# Replacements in a nanobody against antibiotic biosynthesis monooxygenase

The target is an antibiotic biosynthesis monooxygenase from Alphaproteobacteria.

Target sequence: MFGLISKLAAKEGQRDVLITLIMQGADVMPGCISYVVAMDADNANEIWITEVWDSAESHAASLQLPSVAASIQQAMPLIDMTAESLQKKTTPVGGRGVG

Starting nanobody, numbered sequentially along the chain: QVQLVESGGSLVQPGGSLRLSCAASGRTSEIALIGWFRQAPGKEREFVAAIDWTGTAVNYADSAKGRFTLSRDNTKNTVYLQMNSLKPDDTAVYYCAAVRGFWAAISLNNWDYWGQGTQVTVSS

Computed backbone of the complex, before any changes:
């Protein structure tokens, strides 16, 4: 299994729209086991995304899907690229909701 | 495997305009985003603007919004940064940069390809 934990920020006032776009792009992704989008509890602009995939190859292939590409194009202007971000690769070993 | 060459940096007066170009060559089909960063003397490199390589979506930093326009020429593998209403605070080396994965671009330190930079000086 291949995992990602990401933090990104929306531009002010855009978090709800950005989440909607991210979830639209994640609707059908072959090899995706789990895709959780969460609002940061304290920062009104920040979003956390926790992903679990059957392989890194399945994740890389998802970026070529037309639906994912379209969501990225709409989401890109709404991201605060000046804010601190995080992307952490993980090796999921199991857990409730995985598998 | 991607080369980026900036041009158009110059000395201009406050209130002036300047157009920067970044020509991409090599395996350009792998690019997801391309854009501009800048570094003023004694400051950290900062994001200016980026464009989706295959589309028209643009992200601007607040310092650029309303004054700078990023565009792409589909036939020349070139992006342009049109800078208007220039201020002394815009003085910096401007770098073109490109990245292969959209989510990798979220971290400003993870961009794959960088140009050598072009100097913009706004002097009163």
């Amino acid at each position: 299994m291949f995992g990602l934990i990401s933090k990104l920020a929306a531009k002010e006032g855009q978090r709800d729209v950005l989440i909607t776009l991210i979830m639209q792009g994640a609707d059908v992704m072959p090899g995706c086991i789990s895709y959780v989008v969460a609002m940061d509890a304290d920062n009104a602009n920040e979003i956390w995304i926790t992903e679990v995939w059957d392989s890194a190859e399945s994740h890389a292939a998802s970026l070529q899907l037309p639906s994912v590409a379209a969501s990225i194009q709409q989401a890109m202007p709404l991201i605060d690229m000046t804010a601190e971000s995080l992307q952490k690769k993980t090796t999921p070993v199991g857990g409730r909701g995985v598998g | 495997q991607v080369q980026l060459v900036e041009s158009g940096g110059s000395l201009v007066q406050p209130g002036g305009s300047l157009r920067l170009s970044c020509a991409a060559s090599g395996r350009t089909s792998e690019i997801a985003l391309i854009g501009w960063f800048r570094q003023a003397p004694g400051k950290e490199r900062e994001f200016v603007a980026a464009i989706d390589w295959t589309g028209t979506a643009v992200n601007y930093a607040d310092s650029a919004k309303g004054r700078f326009t990023l565009s792409r020429d589909n036939t020349k593998n070139t992006v342009y940064l049109q800078m208007n209403s220039l201020k002394p605070d815009d003085t910096a080396v401007y770098y073109c940069a490109a990245v292969r994965g959209f989510w990798a671009a979220i971290s400003l330190n993870n961009w794959d390809y960088w140009g050598q930079g072009t100097q913009v000086t706004v002097s009163s």

All structures and outcomes here were predicted by computation, not measured.

## Candidate 1: I51L + F102Y

The binder's Ile51, in CDR2, grazed the target's Met76, while Phe102, in CDR3, packed against the target's Ile72, Met76 and Ile79. With I51L + F102Y, predicted binding was about as strong as in the starting design, which remained the incumbent. Leu51 stayed peripheral, and Tyr102 kept only Ile72, so the ring's other contacts seemed dispensable.

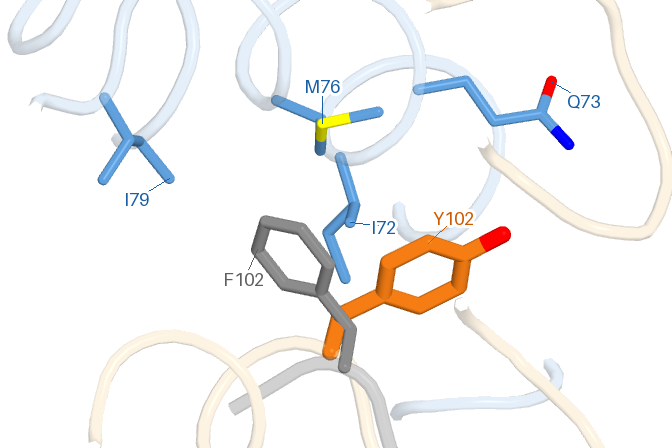
F102Y near the target's Ile72, Gln73, Met76 and Ile79, with the old side chain gray, the new one orange and target residues blue. Throughout, dashed lines are the polar contacts of just the one model drawn; the text counts only contacts that most of the models share.

## Candidate 2: F102S

F102S removed the ring that lay against the target's Ile72, Met76 and Ile79. The complex was likely no tighter or looser than with the incumbent, which stayed. Ser102 hydrogen-bonded to the target's Gln87, and the binder's Trp103 took over packing on Ile72, so rearrangement may have offset the missing ring.

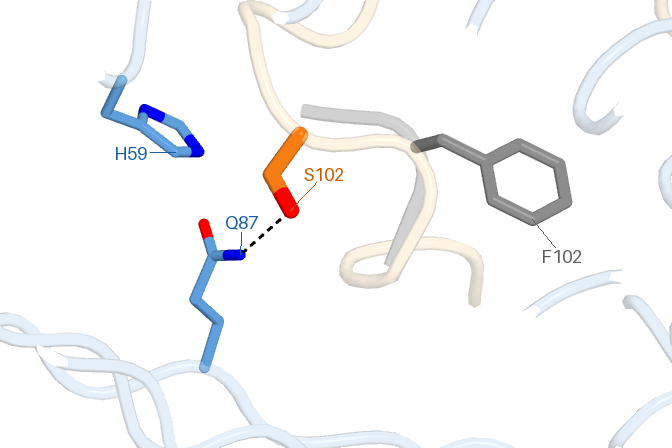
F102S near the target's His59 and Gln87, with the old binder laid onto the new pose.

## Candidate 3: D52I + S107G

The binder's Asp52, in CDR2, brushed the target's Gln73 and Met76, and Ser107, in CDR3, brushed its Ser85. Seemingly, D52I + S107G raised the predicted affinity, and this candidate became the incumbent.

Ile52 packed on the target's helix at Ile72, Gln73 and Met76, and the Gly107 backbone hydrogen-bonded to Ser85. A hydrocarbon side chain probably suited this largely nonpolar patch better than a carboxylate, which is costly to strip of water. Glycine may have eased the loop's fit, but neither replacement was tested alone.

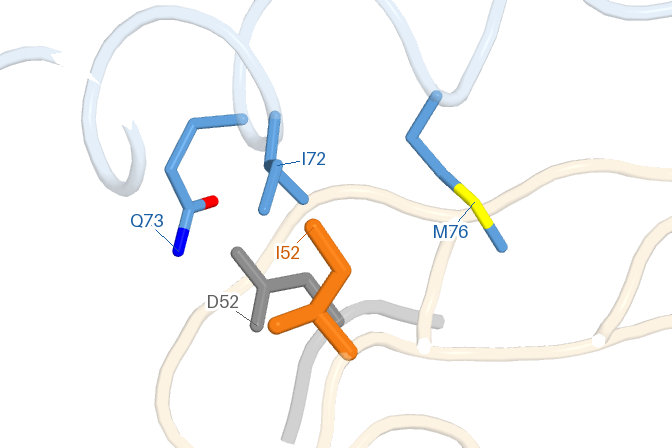
D52I near the target's Ile72, Gln73 and Met76.

## Candidate 4: A104W + N110R

In CDR3, Ala104 had only slight contact with the target's Gln87, as did Asn110 with its Ser85. In the A104W + N110R variant, modelled binding was far stronger than in the incumbent, and both replacements were carried forward.

Trp104 nestled among the target's Leu8, Ile22, Ile49, Ile72 and Ala75 and hydrogen-bonded to Tyr35. An indole suits such a pocket, offering a broad nonpolar face and an NH donor. The binder's Ala105 also gained a backbone hydrogen bond to the target's Ser85. Arg110 only skimmed the surface, making tryptophan the likelier contributor, although the pair changed together.

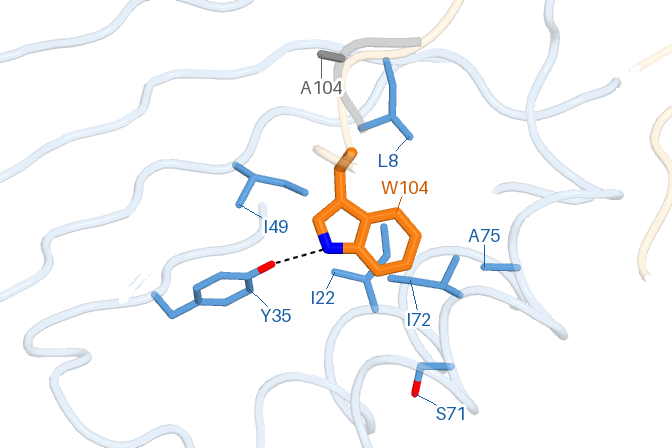
A104W among the target's Leu8, Ile22, Tyr35, Ile49, Ser71, Ile72 and Ala75, with the old binder laid onto the new pose.

## Candidate 5: W103Y

The binder's Trp103 now rested on the target's His59, Gln87 and Lys89. The complex bearing W103Y was likely tighter, and it became the incumbent. Tyr103 kept those partners and added the target's Leu4, while the binder's Arg110 settled against Gln87. A smaller ring with a polar tip may have fitted this partly polar surface better.

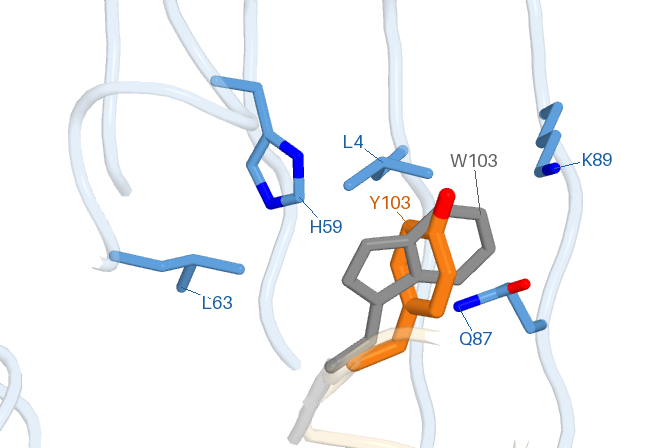
W103Y near the target's Leu4, His59, Leu63, Gln87 and Lys89.

## Candidate 6: L108I

Leu108, in CDR3, formed backbone-to-backbone hydrogen bonds with the target's Met81 and Ala83 and packed on Thr82. L108I appeared to raise the predicted affinity and joined the incumbent. Ile108 preserved those interactions and extended its packing to Ala83 and Glu84. Branching close to the backbone favors an extended chain, which may have helped it lie along this target loop.

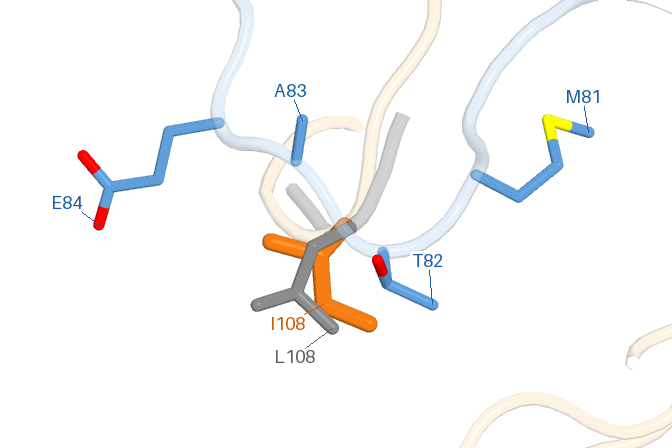
L108I beside the target's Met81, Thr82, Ala83 and Glu84.

## Candidate 7: V58T + Y103T

Val58, in CDR2, lightly touched the target's Pro77, and Tyr103 packed on its Leu4, His59, Gln87 and Lys89. With V58T + Y103T, computed binding was about as strong as in the incumbent, which was retained. Thr58 remained marginal, while Thr103 traded the ring's packing for a hydrogen bond to Gln87. That bond may have compensated, though the threonines' effects could not be separated.

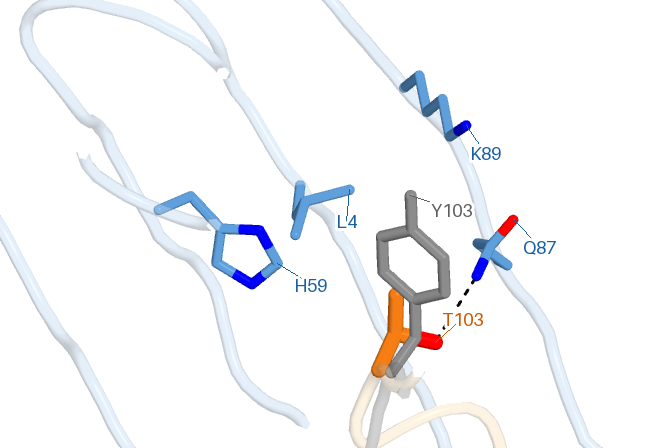
Y103T near the target's Leu4, His59, Gln87 and Lys89.

## Candidate 8: L33I + T54G

Leu33, in CDR1, packed on the target's Met76, and Thr54, in CDR2, grazed its Gln73. The complex bearing L33I + T54G was likely little different in strength, so the incumbent stood. Ile33 only brushed Met76, and Gly54 made no consistent contact, suggesting that neither original side chain contributed much.

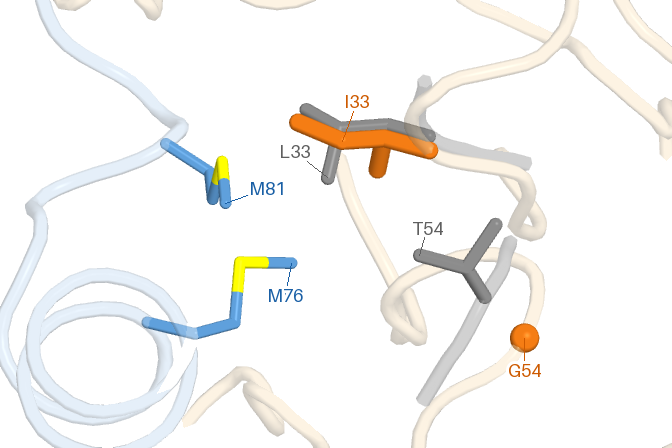
L33I + T54G, shown with the target's Met76 and Met81.

## Candidate 9: W104I

The binder's Trp104 filled the target's nonpolar pocket and hydrogen-bonded to its Tyr35. Seemingly, W104I lowered the predicted affinity, and it was dropped. Ile104 made only glancing contact with the target's Leu8, Ala75 and Ile79, and the neighboring Tyr103 lost the target's Leu4 and Lys89. Being hydrophobic was apparently not enough without the indole's reach and hydrogen bond.

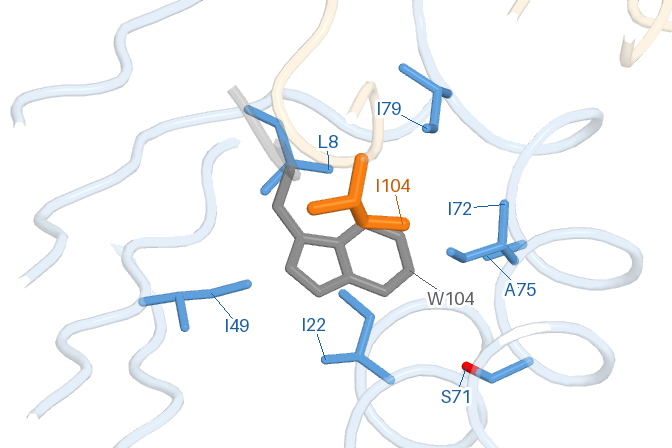
W104I among the target's Leu8, Ile22, Ile49, Ser71, Ile72, Ala75 and Ile79.

## Candidate 10: Y103P

Y103P replaced the ring lying across the target's Leu4, His59, Gln87 and Lys89. Modelled binding was far weaker than in the incumbent, which stayed. Pro103 had no stable partner, and the binder's Arg110 stopped packing on Gln87. Since threonine had been tolerated here, losing the ring was probably only part of the cost. Proline also restricts the backbone and cannot donate a hydrogen bond.

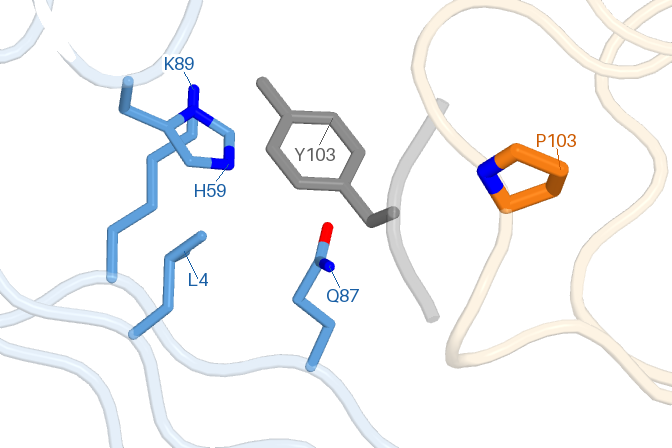
Y103P near the target's Leu4, His59, Gln87 and Lys89.

## Candidate 11: G107R + I108L

The binder's Gly107 sat lightly against the target's Met81, Ala83 and Ser85, while Ile108 paired with the backbone of Met81 and Ala83. The complex bearing G107R + I108L was likely far looser, and the pair was discarded.

Arg107 packed on Ser85, but Leu108 lost steady contact, and the binder's Thr56 and Ala57 lost their backbone hydrogen bonds to the target's Gln73. Leucine had paired with the target at position 108 before, so the bulky arginine more plausibly displaced the loop.

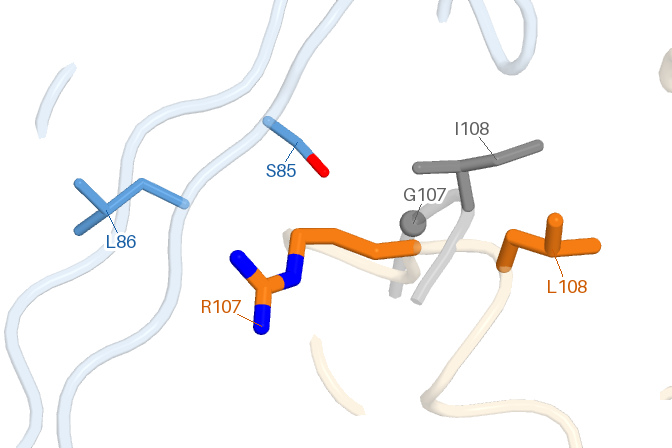
G107R + I108L near the target's Ser85 and Leu86, with the old binder laid onto the new pose.

## Candidate 12: A57L + F102Y

Ala57, in CDR2, packed on the target's Gln73 and Pro77, with a backbone hydrogen bond to Gln73. Phe102 lay against the target's Leu63 and Ile72. A57L + F102Y appeared to lower the predicted affinity sharply, and the incumbent was kept.

Leu57 retained only Pro77, Tyr102 retained only Ile72, and the binder's Thr56 also lost its bond to Gln73. Leucine may have pushed CDR2 off the helix. F102Y had been tolerated earlier, though in a different background.

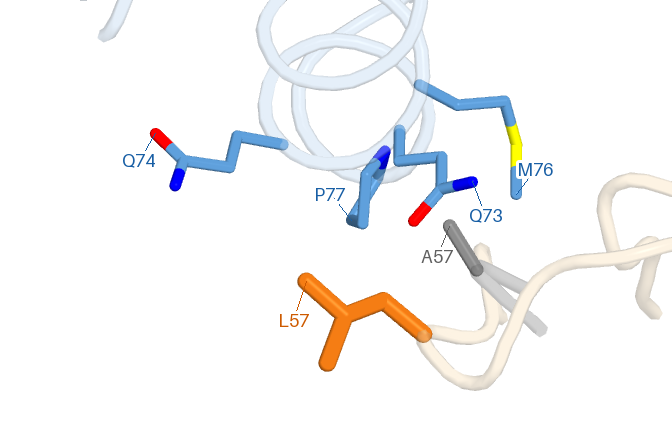
A57L near the target's Gln73, Gln74, Met76 and Pro77.

## Candidate 13: I52T + Y103Q

The binder's Ile52 packed on the target's Ile72, Gln73 and Met76, and Tyr103 on its Leu4, His59, Gln87 and Lys89. With I52T + Y103Q, computed binding was weaker than in the incumbent, which remained. Thr52 hydrogen-bonded to Gln73 but lost Ile72, while Gln103 hydrogen-bonded to and packed on Gln87 alone. The new polar bonds apparently did not repay the lost packing and the loss of the binder's Thr56 bond to Gln73.

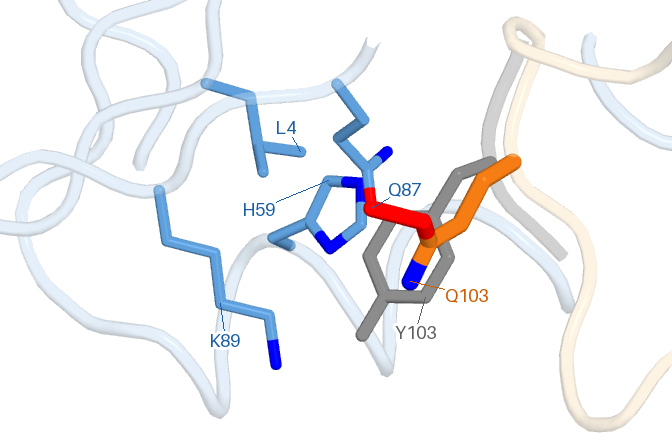
Y103Q near the target's Leu4, His59, Gln87 and Lys89.

## Candidate 14: N59D + I106R

Asn59, in CDR2, hydrogen-bonded to the target's Lys11 and the backbone of Met76 and Ile79, and packed on Met76, Pro77 and Met81. Ile106, in CDR3, packed on the target's Ile79 and Met81. The complex bearing N59D + I106R was likely far looser, and it was rejected.

No reliable binding pose emerged, so explanations were tentative. Aspartate might attract Lys11, but it lacks the amide that donates hydrogen bonds to backbone carbonyls. Arginine would bring charge to a nonpolar patch. Either could have been responsible.

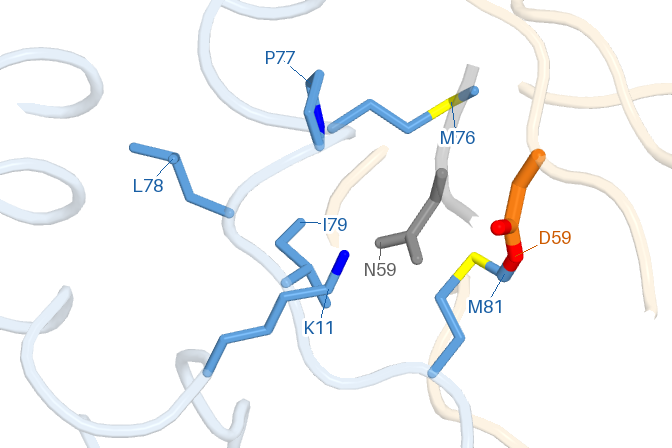
N59D with the target's Lys11, Met76, Pro77, Leu78, Ile79 and Met81.

## Candidate 15: I106Y

I106Y placed a ring where the binder's isoleucine met the target's Ile79 and Met81. Seemingly, the predicted affinity fell, and the incumbent stayed. Tyr106 kept both partners, but the binder's Tyr103 lost the target's Leu4, His59 and Lys89. The added bulk may have shifted CDR3, preserving local packing at the expense of contacts farther along the loop.

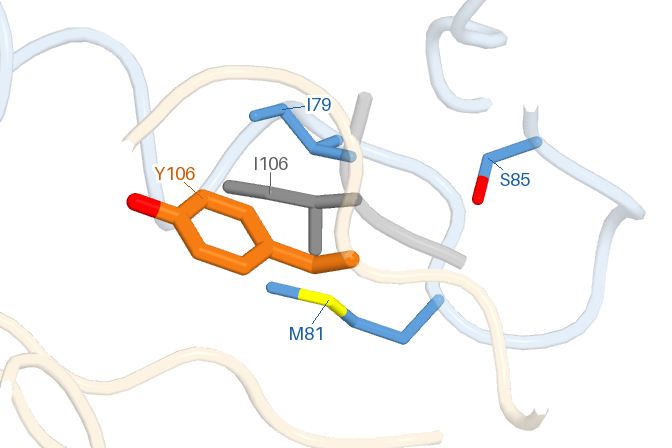
I106Y near the target's Ile79, Met81 and Ser85.

## Candidate 16: A57V + Y103L

The binder's Ala57 sat against the target's Gln73 and Pro77, and Tyr103 spanned its Leu4, His59, Gln87 and Lys89. With A57V + Y103L, modelled binding was far weaker than in the incumbent, and neither replacement was kept. Val57 still packed, but its backbone and that of the binder's Thr56 no longer bonded to Gln73. Leu103, with no polar group to offer Gln87, packed on the target's Ile72 instead. Both changes probably cost something.

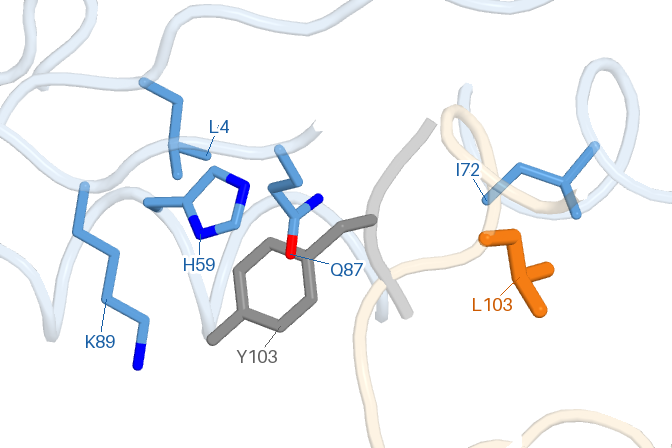
Y103L near the target's Leu4, His59, Ile72, Gln87 and Lys89.

## Candidate 17: A57E + Y103Q

This pair also replaced the binder's Ala57, beside the target's Gln73 and Pro77, and Tyr103, on its Leu4, His59, Gln87 and Lys89. The complex bearing A57E + Y103Q was likely looser, leaving the incumbent in place. Glu57 kept its packing, but the CDR2 backbone bonds to Gln73 disappeared, and Gln103 again engaged only Gln87. Every larger residue at position 57 coincided with losing those bonds, suggesting limited room, although none was tested alone.

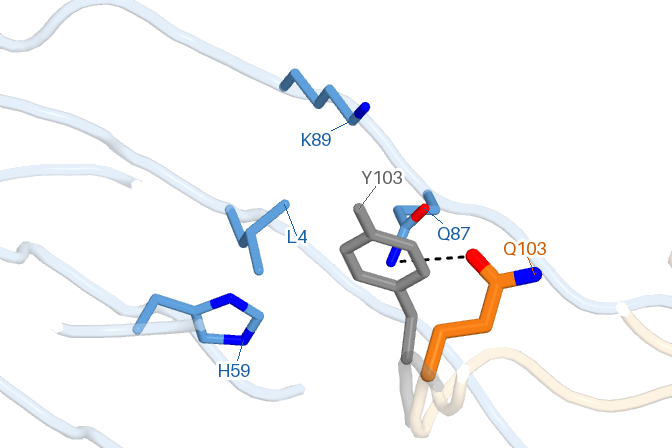
Y103Q, from the A57E + Y103Q candidate, near the target's Leu4, His59, Gln87 and Lys89.

## The final design

The best design was Candidate 6, carrying D52I + W103Y + A104W + S107G + L108I + N110R. Its interface was modelled with confidence, and its predicted binding was far stronger than the starting nanobody's.

Final sequence: QVQLVESGGSLVQPGGSLRLSCAASGRTSEIALIGWFRQAPGKEREFVAAIIWTGTAVNYADSAKGRFTLSRDNTKNTVYLQMNSLKPDDTAVYYCAAVRGFYWAIGINRWDYWGQGTQVTVSS

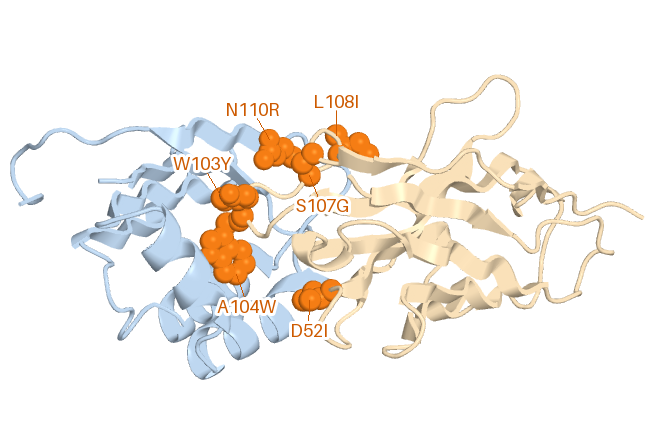
The whole final complex, with the target pale blue, the binder pale orange and side chains differing from the start as orange spheres.

## What this target wants from a binder

In CDR3, the predictions favored tryptophan at position 104, filling the target's nonpolar pocket and bonding to its Tyr35. Tyrosine suited position 103 on the partly polar surface around the target's Gln87, with threonine tolerated alongside V58T. The favored loop continued with a compact hydrophobic residue at 106 against the target's Ile79 and Met81, glycine at 107, and isoleucine at 108 pairing with the target's backbone.

In CDR2, they favored isoleucine at 52 against the target's helix, a small alanine at 57 beside its Gln73, and asparagine at 59 bonding to its Lys11 and backbone. Binder positions 33, 51, 54 and 58 appeared permissive, as did 102 in the starting design.

The predictions argued against proline at 103, a smaller hydrophobic residue at 104 and tyrosine at 106. On the less direct evidence of paired replacements, they also disfavored glutamine or leucine at 103, extra bulk at 57 or 107, and charge at 59 or 106.